# Mutating a minibinder against a DUF1566 domain-containing protein

The target was a DUF1566 domain-containing protein from Pseudorhodoplanes sp.

Target sequence: MRKNTIEIDDDITAVMRGAVRVTFDDGGAVSVYGDVPVTLHPPTNGSGEARRPGHRMEDGTIYIGTSPDTGRAFYAAGADEPRTMTWAEAILTAVKSNAHGLTGWRLPTGPELNAMFESKDKGALRGTFNETAGSLPAAWYWSSTGFSVFDVYGQRFSDGLQSSYFKLSHSSVRLVRG

Starting binder sequence: MTEKEYDRRHREILAEFKALVAPMFDRVKEQFPGFSDNTALNIAGARLAKEIDALQDKEDALHIAYN

Co-folded model of the target and the binder:
């Protein structure tokens, strides 16, 4: 018998008609009776996590991808820090943070921050960054990547502009782990 | 205002920050030559706290005005 396989690597929304049951290899299932809209999600495996950017983990953190700098998976906090701050304050905030009941928070590197920008509309990341240029809190985000004595690499999430940013200015912070 | 004008004004404010802070940073490095650049910068910022606050307010006002 020939195998028919549909692979889902992002969310799919459809209107299902009649009685339909869809099962996934991880034991998840969707059952629909009548004409109702449903969203099909990529399944999670029973021993670990789905490796899709934007997947919300059980602890509430959001998977971004493989870090360009470490080669390991890294995860964003579910929201920005509630205020803008200087770069030194951002470093201290990361070290002291217990966001999601976890420790080990840090600023993203410049390349990691760009990966977050490129994934900003995926899954649970959608709508969580400040993308409005000129707003408060600022759409500029701190990285850990130094540029000079006075400047650190930052990225503006309204358009993705990457530039140096003065360490004593205020910028937004999205913490990462991994 | 346009994004180009916003970016221009923002760079001017950042240049103003550096012009304010650089002489104090140099003084701190002279006083404490063993301090790291980041430690010296933070001390310079603390010594200029009022002036730094005013420039941060000016930067915030520019962000608001753009919207």
């Amino acid at each position: 018998m020939r195998k028919n396989t549909i692979e889902i690597d992002d969310d799919i929304t459809a209107v299902m008609r009649g009685a339909v049951r869809v099962t996934f290899d991880d034991g998840g299932a969707v059952s629909v009776y009548g004409d109702v809209p449903v969203t099909l999600h990529p399944p999670t495996n029973g021993s670990g996590e789905a490796r899709r950017p934007g997947h919300r983990m059980e602890d509430g953190t959001i998977y971004i991808g493989t870090s360009p700098d470490t080669g390991r998976a890294f995860y964003a906090a579910g929201a920005d820090e509630p205020r803008t701050m200087t770069w030194a304050e951002a470093i201290l905030t990361a070290v002291k943070s217990n966001a999601h009941g976890l420790t080990g928070w840090r600023l993203p590197t410049g390349p990691e921050l760009n990966a977050m920008f490129e994934s900003k509309d995926k899954g649970a990341l959608r709508g969580t960054f400040n993308e409005t240029a000129g707003s408060l809190p600022a759409a500029w985000y701190w990285s850990s990547t130094g540029f000079s004595v006075f400047d650190v690499y930052g990225q503006r999430f309204s358009d993705g502009l990457q530039s140096s940013y003065f360490k004593l200015s205020h910028s937004s912070v999205r913490l990462v782990r991994g | 205002m346009t994004e180009k004008e916003y970016d221009r004004r923002h760079r001017e404010i950042l240049a103003e920050f550096k012009a304010l802070v650089a002489p104090m940073f140099d003084r701190v490095k002279e006083q404490f030559p063993g301090f790291s650049d980041n430690t010296a910068l933070n001390i310079a910022g603390a010594r200029l706290a009022k002036e730094i606050d005013a420039l941060q307010d000016k930067e915030d006002a520019l962000h608001i005005a753009y919207n």

All structures and binding effects described here were predicted by computation, and none was measured experimentally.

## Variant 1: K18Y and E59R

The starting binder was the first template, the design on which mutations were made. Its K18 formed a salt bridge with target D151 and lay against F166, while its E59 hydrogen-bonded to target Y165 and S169. With K18Y and E59R, it was predicted to bind far worse. No reliable pose emerged. Removing one charge and reversing another probably disrupted polar pairings, though either mutation could have dominated.

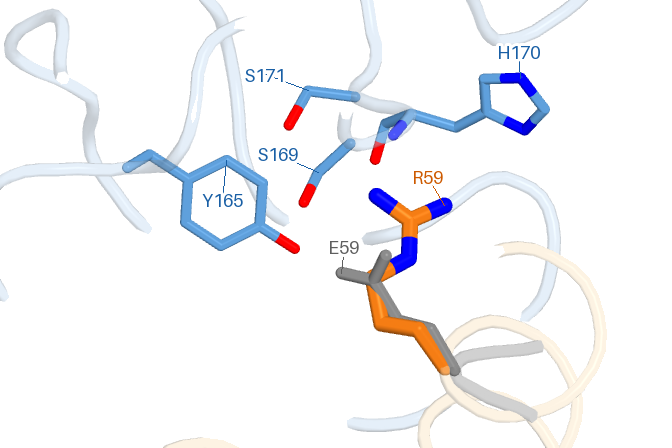
E59R, overlaid on the template's pose near target Y165, S169 and H170, with the old side chain gray, the new one orange and target residues blue. These views use one predicted model apiece and draw its polar contacts as dashes; the discussion ignores those that don't recur across predictions.

## Variant 2: F25L and Q56G

Binder F25 rested on target V149 and F150, and binder Q56 hydrogen-bonded to target H170 and the L168 backbone. Shortening both gave a variant that scored below the template. L25 kept only F150, and G56 made no lasting contact. Reduced packing, lost hydrogen bonds and glycine's tendency to loosen a helix were all plausible causes.

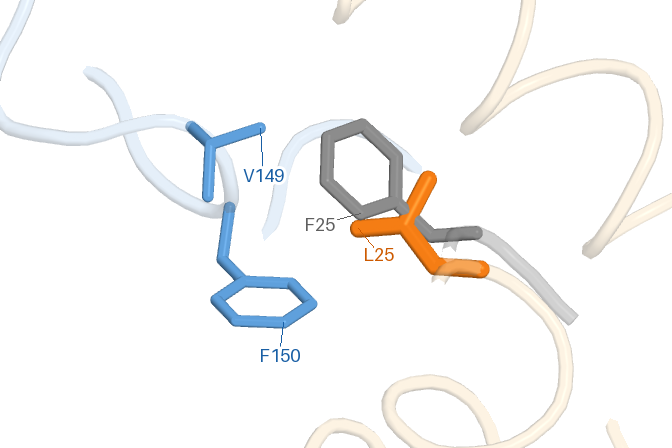
F25L beside target V149 and F150.

## Variant 3: G45K

G45, in the binder's second helix, only grazed target L168. With lysine there, the modelled interface deteriorated. K45 packed against L168, and binder E59 gained packing with target S169, so the contacts did not explain the decline. Fitting a long, charged side chain beside a leucine may have cost more than it returned.

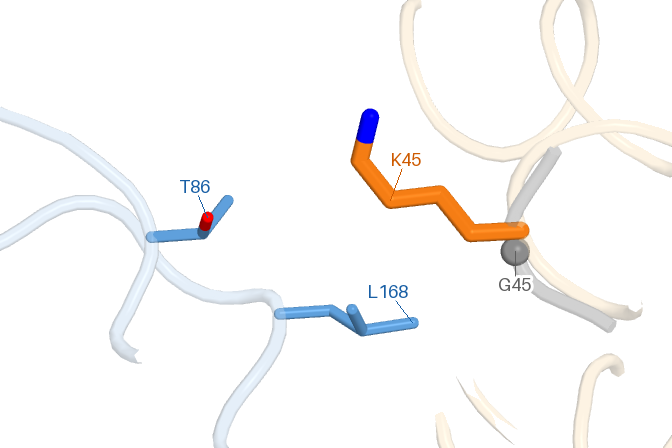
G45K with target T86 and L168.

## Variant 4: E3D and N38S

Two polar binder residues were shortened: E3, which formed a salt bridge with target R156 but sat near the like-charged D159, and N38, which hydrogen-bonded to target K167. The variant was predicted to bind worse. Neither D3 nor S38 held a stable contact, presumably for lack of reach, and their effects could not be separated.

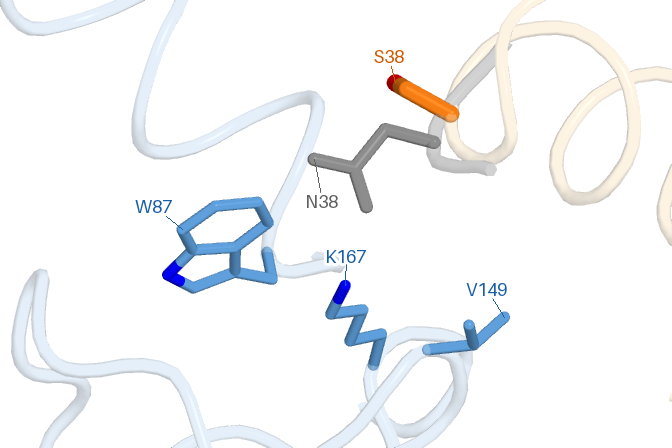
N38S near target W87, V149 and K167.

## Variant 5: F17W and D60P

In the template, F17 leaned on target F166, and D60 on target L136. Introducing tryptophan and proline made the modelled interface deteriorate. W17 reached F166, L168 and S169, but P60 left the target and the pose shifted. Binder Q56 lost its hydrogen bond to the L168 backbone, and binder E59 lost those to Y165 and S169. Proline may have distorted the second helix, or the bulky tryptophan may have displaced the binder.

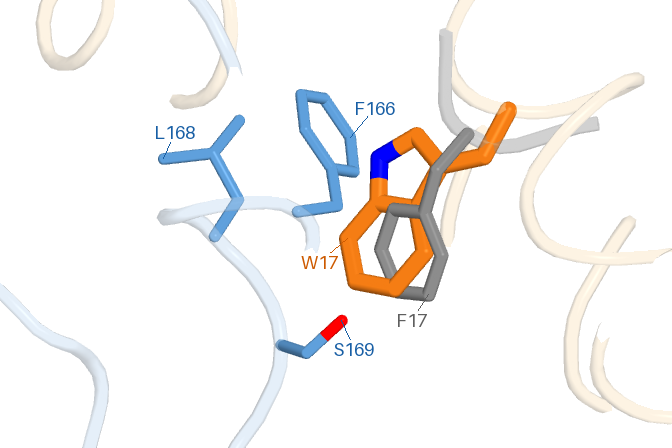
F17W alongside target F166, L168 and S169.

## Variant 6: R8K and Q56R

Binder R8 had no regular partner on the target, whereas Q56 packed against target H170 and hydrogen-bonded to it and to the L168 backbone. The double mutant scored above the template and replaced it. K8 stayed off the interface and R56 kept the same partners, leaving the gain unexplained by contacts. Arginine's longer, hydrogen-donating side chain may have suited this site, but Q56R was not tested alone.

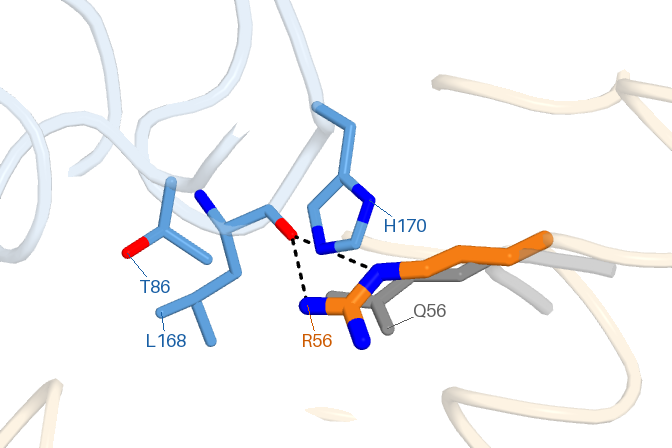
Q56R with target T86, L168 and H170.

## Variant 7: L41G

L41, in the binder's second helix, nestled among target F150, K167 and L168. Once it was reduced to glycine, the binder was predicted to bind far worse and could no longer be placed with confidence. The leucine probably served as a hydrophobic anchor, and glycine may also have weakened the helix.

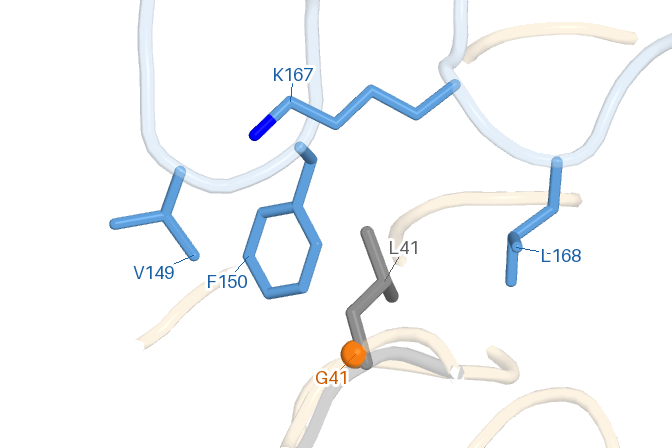
L41G amid target V149, F150, K167 and L168.

## Variant 8: F35L

F35 lay in the loop between the binder's helices, without persistent target contact. The leucine variant scored about level with the template and was not carried forward. L35 did not engage the target either, which suggested that the aromatic ring mattered little here.

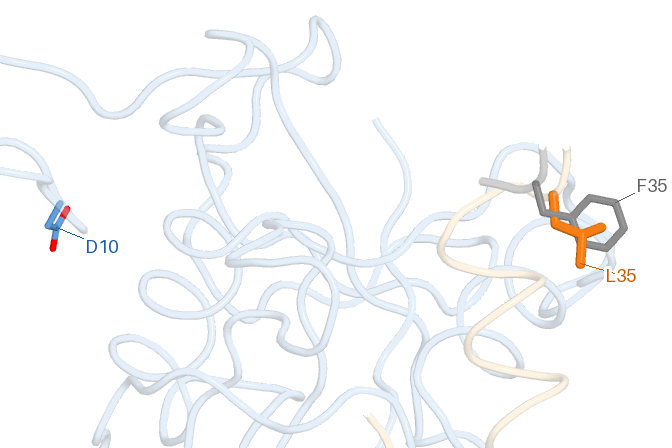
F35L shown with target D10.

## Variant 9: G45W and H63Q

Tryptophan replaced binder G45, at the edge of target L168, and glutamine replaced binder H63, which lay against target G134 and L136. The variant scored far below the template. Its pose was too uncertain for contacts to be read. Crowding at position 45 would have agreed with G45K, although losing the histidine's packing could also have contributed.

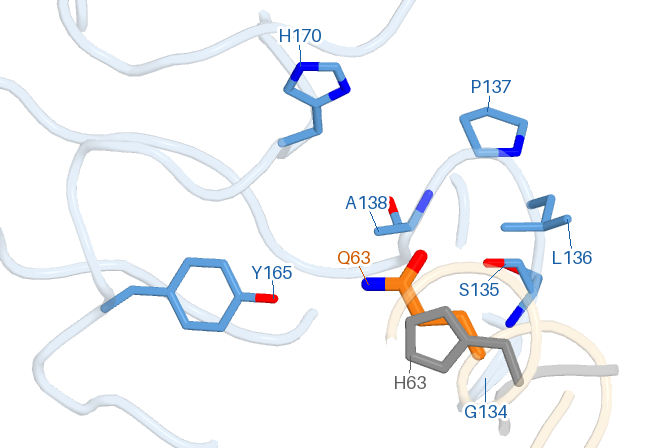
H63Q, overlaid on the template's pose, near target G134, L136, Y165 and H170.

## Variant 10: Y6F and K18Y

On the binder's first helix, Y6 touched target G134, and K18 paired with target D151 while resting on F166. The modelled interface deteriorated after both were mutated. Y18 packed against F150 and F166 but offered D151 a hydrogen bond in place of the salt bridge. F6 had no stable contact, and binder H10 lost its hydrogen bond to target Y165. As in variant 1, the missing positive charge was a suspect, though Y6F could have shared the cost.

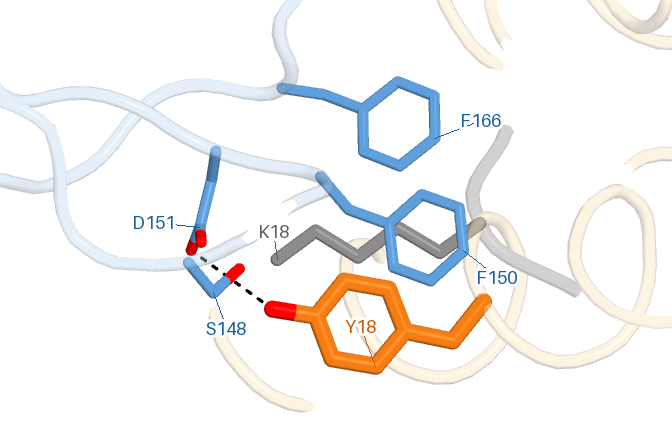
K18Y beside target F150, D151 and F166.

## Variant 11: R11E and N38K

Binder R11 brushed target L161 and S163, and binder N38 hydrogen-bonded to target K167. Reversing the first residue's charge and making the second positive produced a variant predicted to bind far worse. Neither new side chain settled on the target. K38 may have been repelled by K167, and E11 may have upset the charge balance of the first helix.

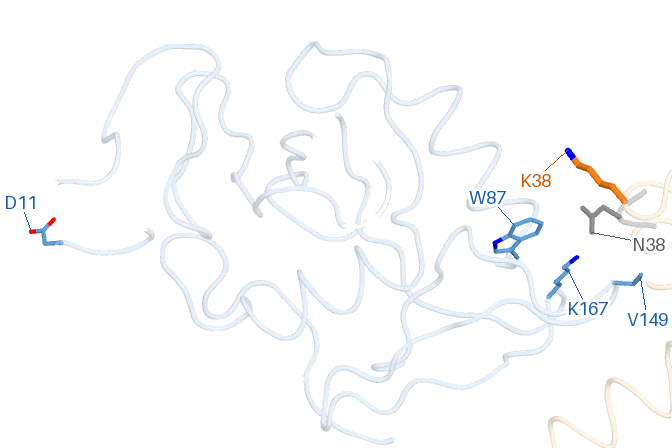
N38K near target D11, W87, V149 and K167.

## Variant 12: A22D and F25W

Binder A22 sat against target F150, and binder F25 covered both V149 and F150. With aspartate and tryptophan in their places, the modelled interface deteriorated sharply. The new residues kept the same partners, so the contacts offered no explanation. Burying a carboxylate against a hydrophobic ring was one possible penalty, and a poor fit of the larger indole was another.

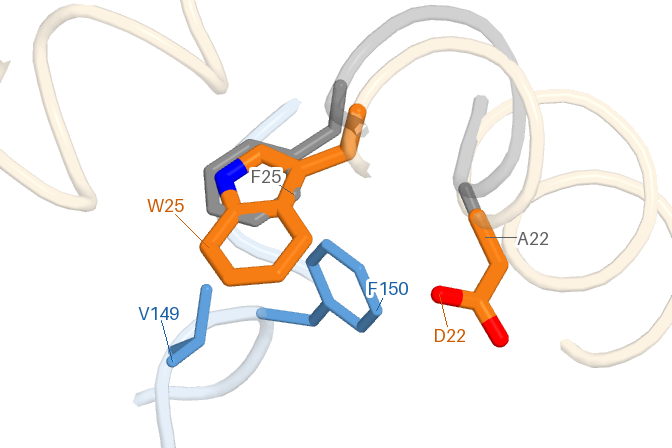
A22D and F25W with target V149 and F150.

## Variant 13: F17M

F17, which contacted target F166 from the binder's first helix, was changed to methionine. The modelled interface improved, and this variant became the template, retaining R8K and Q56R. M17 still touched F166 and gained no new partner. A slimmer, flexible hydrophobic side chain may simply have fitted better than a rigid ring, a reading compatible with the earlier variant containing F17W.

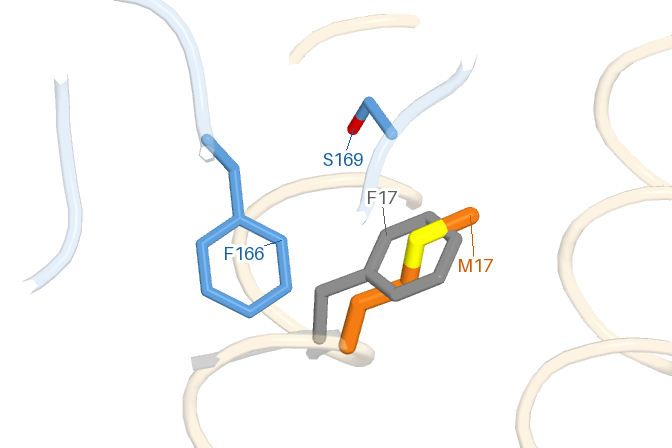
F17M next to target F166 and S169.

## Variant 14: Y6F and D7M

These mutations removed the hydroxyl of binder Y6, a residue lying against target G134, and the charge of binder D7, which formed a salt bridge with target R156. The result scored below the template. F6 only skimmed R156, M7 packed against target L161, and binder H10 again lost its hydrogen bond to Y165. The new packing apparently failed to offset the losses. Y6F was shared with variant 10, so D7M could not be blamed alone.

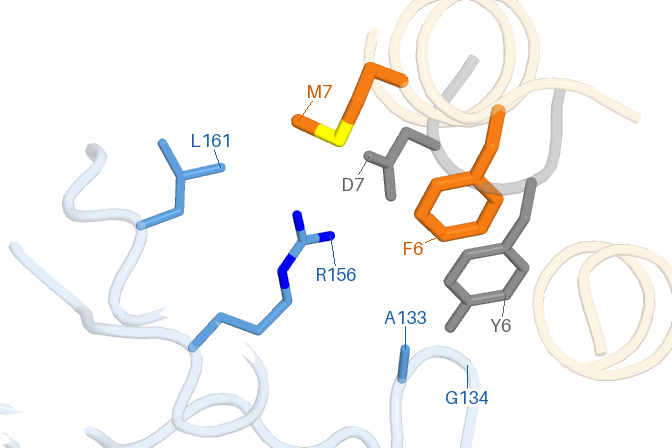
Y6F and D7M among target A133, G134, R156 and L161.

## Variant 15: E3D and H10V

In this template, E3 sat near the like-charged target D159 without its earlier salt bridge, and H10 both packed against and hydrogen-bonded to target Y165. E3D with H10V left predicted binding essentially unchanged, and the template was kept. D3 made no lasting contact, V10 scarcely reached Y165, and binder K18 gained packing with target F150. Either the histidine's contacts were dispensable, or reduced repulsion and the new packing compensated for them.

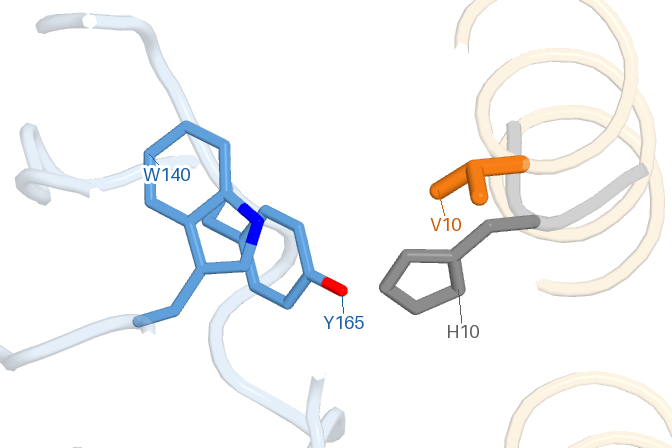
H10V beside target W140 and Y165.

## Variant 16: E3L and L14F

Binder E3, still close to target D159, became leucine, and binder L14, which touched target Y165, became phenylalanine. Predicted to bind better, this variant was adopted as the template. F14 spanned Y165, F166 and S169, while L3 lightly touched R156 and D159. Binder K18 gained packing with F150, and binder H10 lost its hydrogen bond to Y165. Broader aromatic packing and relief of charge repulsion could each have helped.

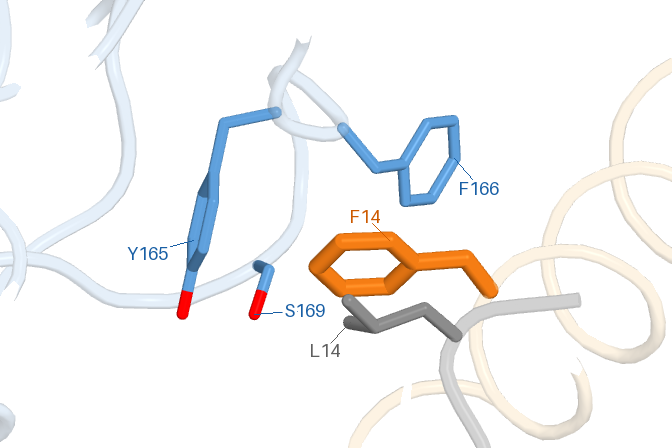
L14F with target Y165, F166 and S169.

## Variant 17: G45M

Methionine was placed at binder G45, which had only marginal contact with target L168. The variant scored below the template. M45 packed against L168, but binder K18 lost its packing with target F150. Since an uncharged side chain also carried a penalty, limited room seemed a better common explanation than charge for the lysine, tryptophan and methionine variants.

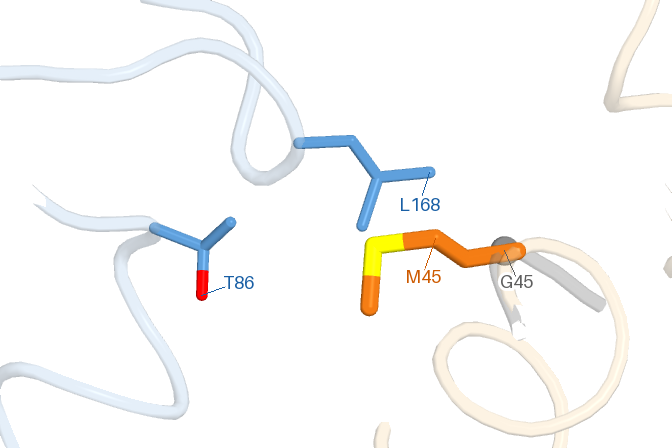
G45M near target T86 and L168.

## The final design: E3L, R8K, L14F, F17M and Q56R

Variant 16 was the best design overall. It was predicted to bind far better than the starting binder, and its interface was modelled with confidence.

Final binder sequence: MTLKEYDKRHREIFAEMKALVAPMFDRVKEQFPGFSDNTALNIAGARLAKEIDALRDKEDALHIAYN

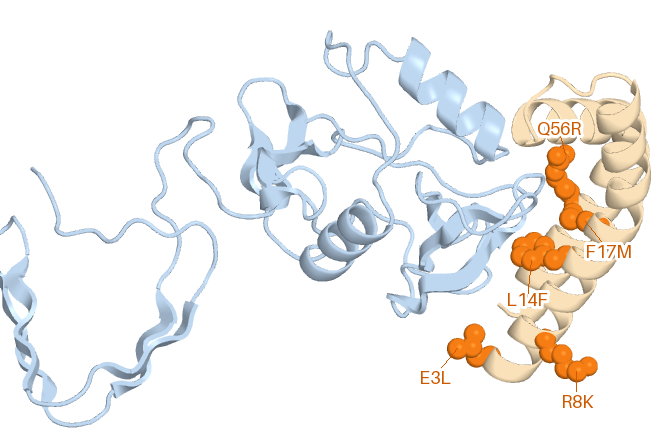
The whole final complex, with the target pale blue, the binder pale orange and side chains that differ from the start as orange spheres.

## What the predictions favored

The predictions favored hydrophobic coverage of target V149, F150, Y165, F166 and L168. On the binder, this meant an aromatic ring at 14, a flexible methionine at 17, valine at 21, a small alanine at 22, phenylalanine at 25 and leucine at 41. Single mutations supported M17 and L41 directly, while the others rested on paired mutations or contacts alone.

Around this core, the preferred binder supplied complementary polar groups: an acid at 7 for target R156, lysine at 18 for D151, an amide at 38 for K167, arginine at 56 for H170 and the L168 backbone, and glutamate at 59 for Y165 and S169. In the final model, binder R11 also hydrogen-bonded to target S163 and the S164 backbone, and binder D60, H63 and I64 covered target L136. The hydrogen bond from binder H10 appeared expendable.

The predictions argued most directly against long side chains at binder position 45 and against removing the side chain at 41. With less certainty, because the mutations came in pairs, they disfavored a negative charge against target F150, a positive charge facing target K167, charge reversals at binder 11 or 59, loss of the salt bridges from binder 7 or 18, and new glycine or proline in the second helix.